A binder for this site on a PilZ domain-containing protein from Nitrospirota faced a problem of mixed chemistry. The surface consisted of β-strands and adjoining loops, where nonpolar side chains lay among polar and charged ones. Covering such a surface displaces water, so any polar group that becomes buried needs a new partner. All structures and binding effects described here were computed predictions, not experimental findings.

The target sequence was: MEQLDSKRFRAHLPVAFARDGYSGEARGVVYNLSIEGCKVTSNTRVDLGTYLSLRLYLPGSPAPVEVRLAAVRWTMEWDFSVTFLHMQSEEIQRLNRYLAALETAHAVR

The starting minibinder, 71 residues long, was: MPINYRSAERFVRRIGKHLQEQLKGSKKFRKLLKKLEKLAKKLSKSSKEDEGKYSEEAWKILYEMIAVANQ

The binder met the target mainly through helices 1 and 3. Each mutant was made from, and compared with, the best design so far, called the parent sequence.

When the binder acquired the mutation isoleucine 66 to arginine, the complex was predicted to be far less stable. Ile66, in helix 3, had rested against the target's His12, Pro14 and Val29, whereas the mutant could not be placed reliably. A long, charged side chain probably suited this largely nonpolar patch poorly.

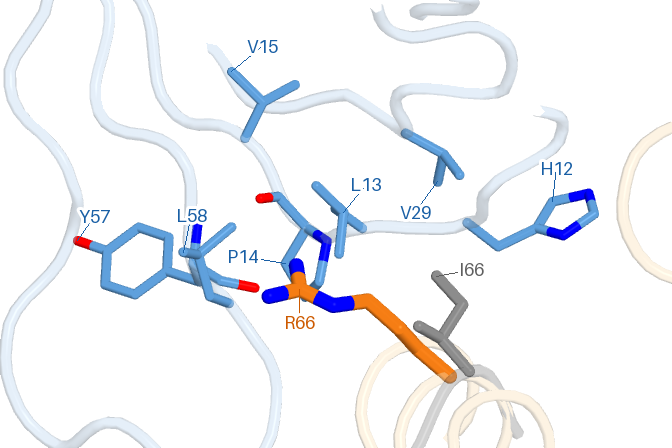
Isoleucine 66 (gray) to arginine (orange), overlaid on the parent pose, with target residues including His12, Pro14 and Val29 in blue. Only one of the repeated predictions is pictured each time, with dashes for its possible hydrogen bonds; the text goes by what most predictions agree on, which may be fewer bonds.

Changing tryptophan 59 to leucine was expected to reduce affinity sharply. The indole, also on helix 3, had spanned the target's Arg27, Gly28, Val29 and Asn43, and with leucine no dependable binding mode emerged. Glycine leaves a strand's backbone exposed, and a broad ring may have covered it as leucine could not.

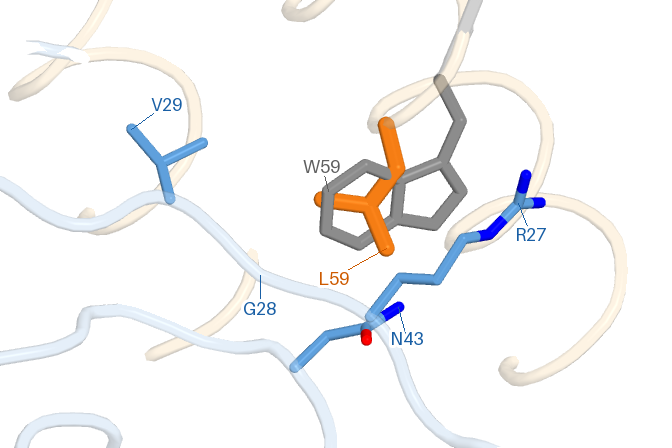
Tryptophan 59 to leucine, with target Arg27, Gly28, Val29 and Asn43.

Tyrosine 63 to leucine was evaluated for its effect on binding, and the prediction was unfavorable. From helix 3, Tyr63 had touched the target's Pro14 and Arg27 and hydrogen-bonded to the backbone of Gly28. Leucine offered neither ring nor hydroxyl, which may explain why the mutant's placement was uncertain.

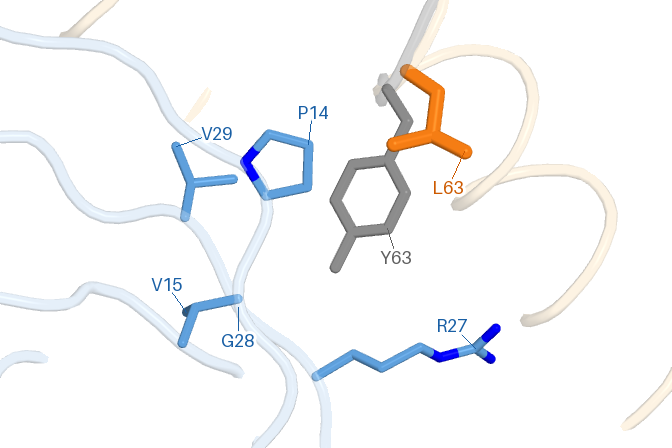
Tyrosine 63 to leucine, near target Pro14, Arg27 and Gly28.

The glutamate 56 to isoleucine mutant was modelled as much the weaker binder. Glu56, in helix 3, had formed a salt bridge with the target's Arg27. No convincing complex was found with isoleucine, suggesting that the charge pair helped to locate the helix.

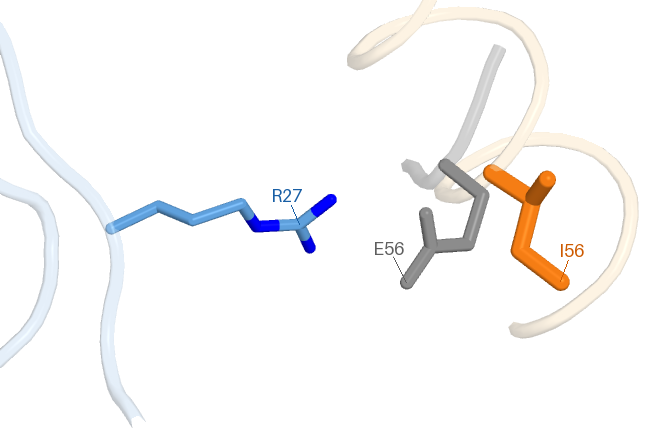
Glutamate 56 to isoleucine, overlaid on the parent pose beside target Arg27.

Once alanine 8 was changed to threonine, the binder was predicted to grip the target far more tightly. Ala8, in helix 1, had made no steady contact, but threonine hydrogen-bonded to the target's Asn43. The binder also shifted: its Arg10 and Arg14 met target Trp78, and Arg14 gained a hydrogen bond to target Thr41. Its Ile15 and Ile66 lost touch with target Val29 and Pro14, respectively. The gain may have come from the new hydroxyl, the reseating or both. This mutant became the parent sequence.

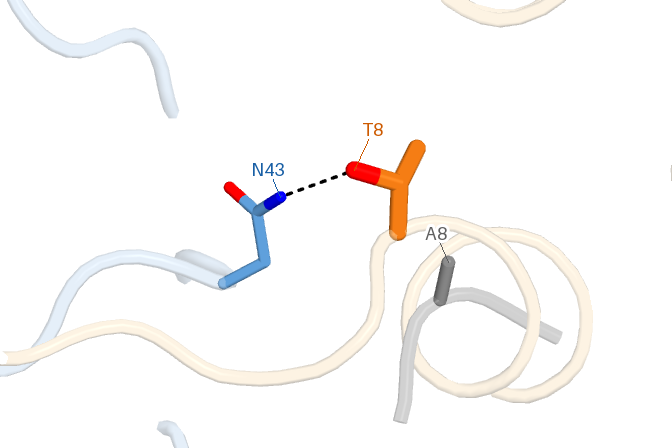
Alanine 8 to threonine, with target Asn43.

With phenylalanine 11 changed to histidine, the computed complex was far less stable. Phe11, in helix 1, had lain against the target's Thr41, Ser42, Asn43 and Trp78, and the mutant found no well-defined position. The smaller, more polar imidazole was probably harder to bury there.

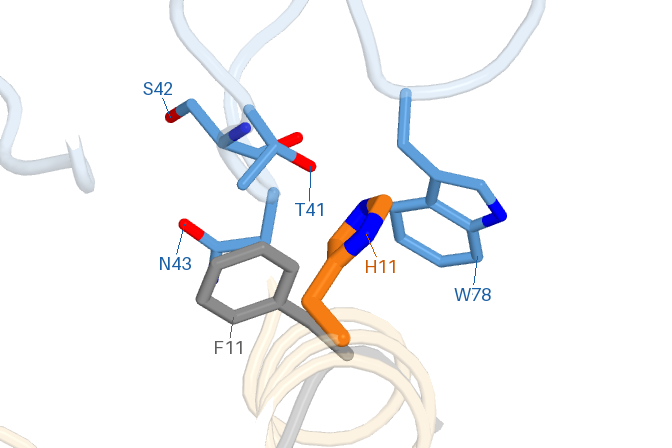
Phenylalanine 11 to histidine, overlaid on the parent pose with target Thr41, Ser42, Asn43 and Trp78.

Incorporating leucine 19 to tyrosine reduced the predicted affinity. Either side chain reached the target's His12 from helix 1, so the differences lay elsewhere. The binder's Ile66 and Ala69 gained contacts with target Pro14 and His12, respectively, but Arg14 lost its bonds to target Thr41 and Asp79, and Tyr63 its bond to target Gly28. The bulkier ring may have pushed these polar pairs out of alignment.

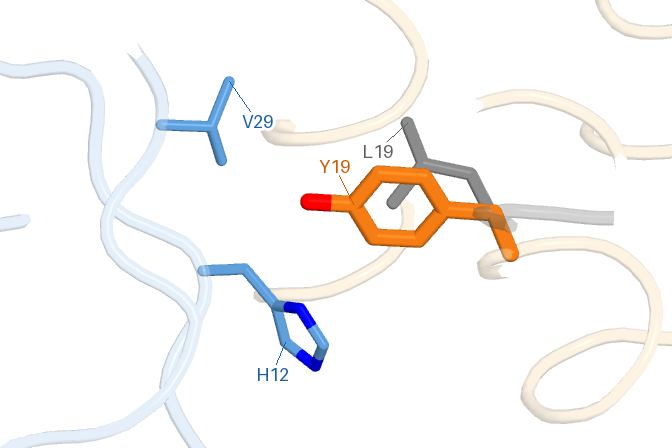
Leucine 19 to tyrosine, with target His12 and Val29.

For phenylalanine 11 to threonine, the computed effect on binding was strongly unfavorable. As with histidine, the binder could not be positioned with confidence. Threonine was presumably too small to replace a phenyl ring lying between the target's Thr41 and Trp78.

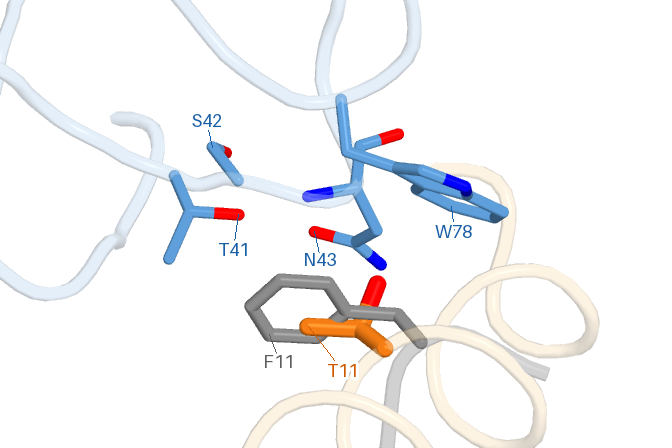
Phenylalanine 11 to threonine, overlaid on the parent pose with target Thr41, Ser42, Asn43 and Trp78.

The tyrosine 63 to valine mutant was predicted to bind far more weakly than the parent sequence. Valine kept the contact with target Pro14 but lost Arg27 and the hydrogen bond to Gly28. The binder shifted, and its Arg10 and Phe11 left target Trp78. New contacts, including one between binder Trp59 and target Pro14, apparently did not compensate.

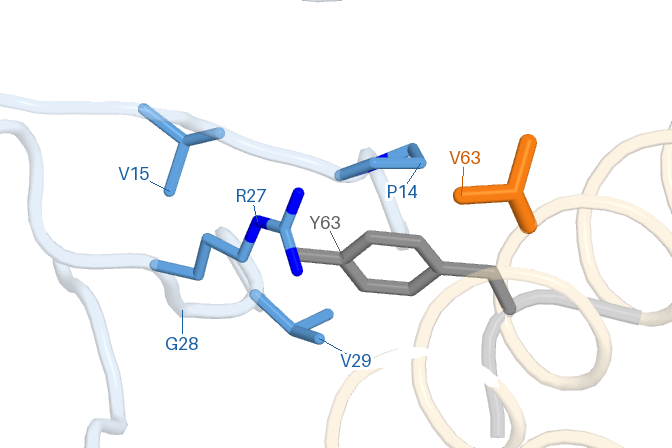
Tyrosine 63 to valine, near target Pro14, Arg27 and Gly28.

Once glutamine 22 was changed to methionine, the modelled grip was far looser. In the parent sequence, this helix 1 residue lay against the target's Arg10 and His12 and hydrogen-bonded to that arginine. Methionine, similar in size but lacking the amide, kept only His12, and binder Arg14 lost its hold on target Thr41 and Trp78. The amide thus seemed to help secure the helix.

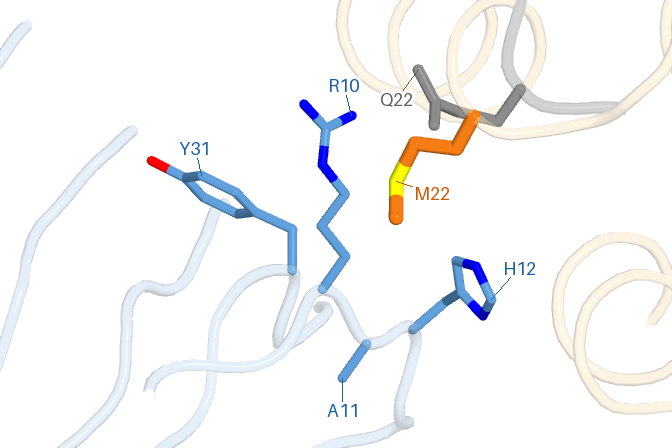
Glutamine 22 to methionine, near target Arg10, His12 and Tyr31.

When the binder acquired glutamate 56 to alanine, the complex was expected to be much less stable. Alanine could not pair with target Arg27, and no reliable arrangement emerged. Since small and large nonpolar replacements both fared badly, the missing carboxylate was the likeliest cause.

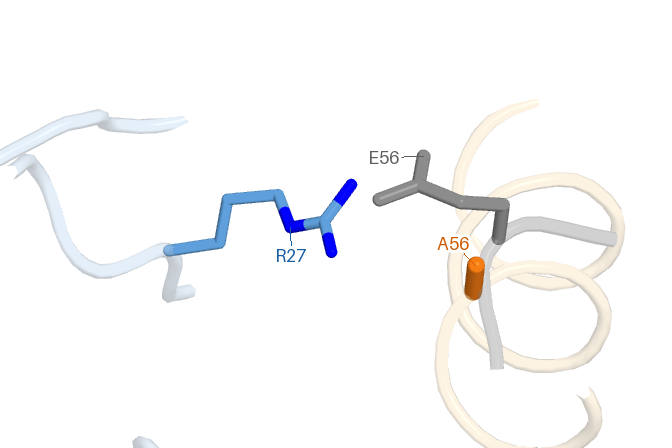
Glutamate 56 to alanine, with target Arg27.

Changing tyrosine 63 to phenylalanine greatly reduced the computed affinity. The ring still met target Pro14 and Arg27, but the bond to the Gly28 backbone disappeared, as did that between binder Gln22 and target Arg10. Binder Ile66 regained target Pro14. Because only the hydroxyl had been removed, this mutant pointed most directly to its value. The contacts did not explain why leucine had cost less in the earlier parent sequence.

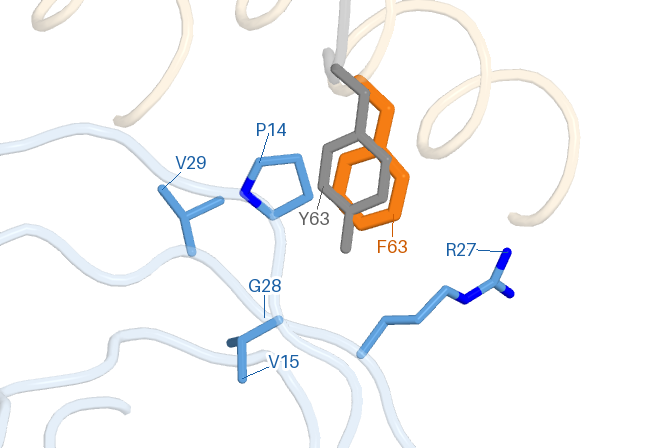
Tyrosine 63 to phenylalanine, near target Pro14, Arg27 and Gly28.

Isoleucine 66 to alanine was evaluated next, and the binding prediction was strongly unfavorable. Ile66 had covered the target's His12 and Val29, and the mutant's position was left in doubt. A lone methyl group probably left that patch underfilled.

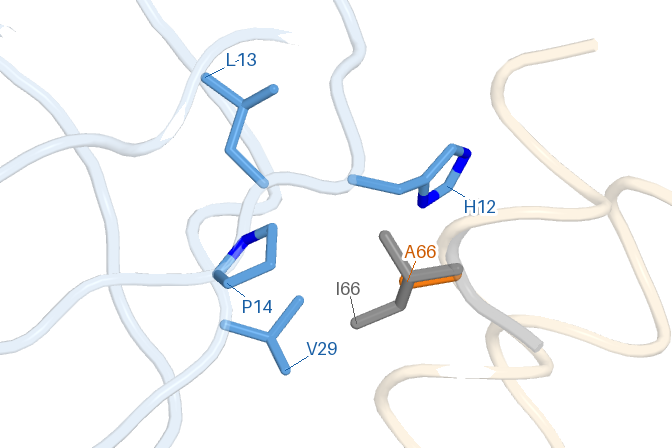
Isoleucine 66 to alanine, near target His12, Pro14 and Val29.

The histidine 18 to methionine mutant was modelled as the stronger binder. His18, in helix 1, had hydrogen-bonded to target His12, whereas methionine settled against target Tyr31. Binder Gln22 moved its hydrogen bond from target Arg10 to His12, and binder Ile15 regained target Val29. A flexible thioether suits an aromatic neighbor, so the binder may have gained packing while still giving His12 a polar partner. This mutant, retaining Thr8, became the parent sequence.

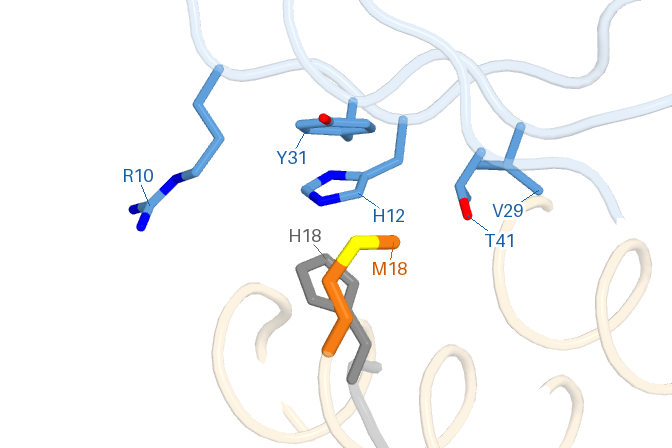
Histidine 18 to methionine, near target Arg10, His12, Val29 and Tyr31.

Once tryptophan 59 was changed to phenylalanine, the binder was predicted to hold on far more loosely. The smaller ring kept target Arg27 and Asn43 but lost Gly28. The binder's Ser7 and Thr8 gained hydrogen bonds to Asn43, yet its Phe11 and Arg14 left target Trp78, and its Gln22 left target Arg10. Together with the leucine mutant, this suggested that the indole's full breadth mattered.

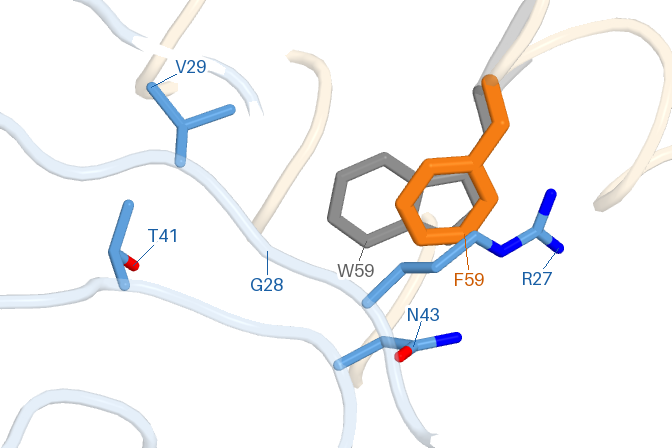
Tryptophan 59 to phenylalanine, near target Arg27, Gly28 and Asn43.

With isoleucine 66 changed to valine, the modelled complex was less stable. Valine kept target His12 and touched Leu13 and Pro14, but gave up Val29, which binder Tyr63 now contacted. Being one carbon smaller, it perhaps could not span His12 and Val29 as isoleucine had.

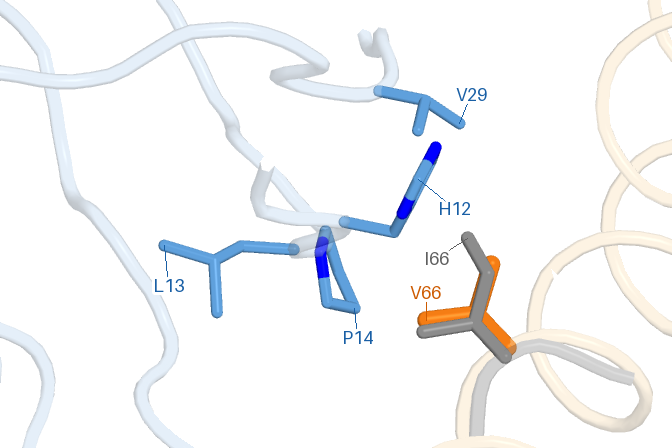
Isoleucine 66 to valine, with target His12, Leu13, Pro14 and Val29.

The best design carried alanine 8 to threonine and histidine 18 to methionine. It was predicted to bind far better than the starting design, through a confidently modelled interface.

Its sequence was: MPINYRSTERFVRRIGKMLQEQLKGSKKFRKLLKKLEKLAKKLSKSSKEDEGKYSEEAWKILYEMIAVANQ

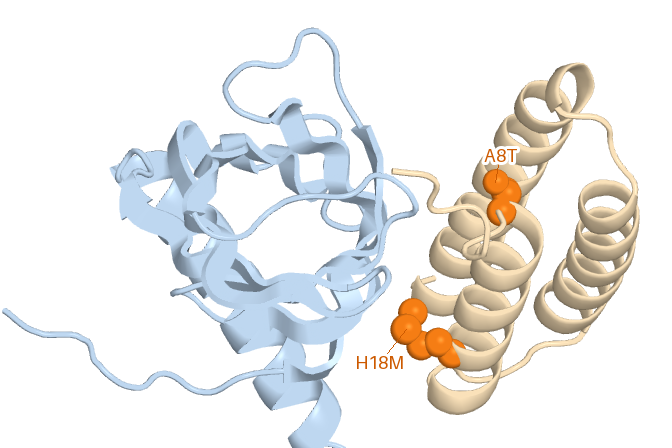
The final complex, with the target pale blue, the binder pale orange, and the mutated side chains Thr8 and Met18 as orange spheres.

On helix 3, the predictions favored a carboxylate at position 56 facing target Arg27, a broad indole at 59 over Gly28, a tyrosine at 63 bonding to that glycine's backbone, and isoleucine at 66 against His12 and Val29. On helix 1, they favored a phenyl ring at 11 beside target Trp78, methionine at 18 against Tyr31, and leucine at 19 and an amide at 22 beside His12. Threonine was preferred to alanine at 8, although its bond to target Asn43 did not persist in the final model. The binder's Arg14 and Asn70 also supplied polar contacts but were never mutated.

The changes to avoid, by these predictions, were shrinking the aromatic residues or Ile66, putting charge at 66 or a bulky ring at 19, and removing the polar groups at 22, 56 and 63. The site appeared to favor closely fitted nonpolar side chains, held in register by hydrogen bonds and charge pairs.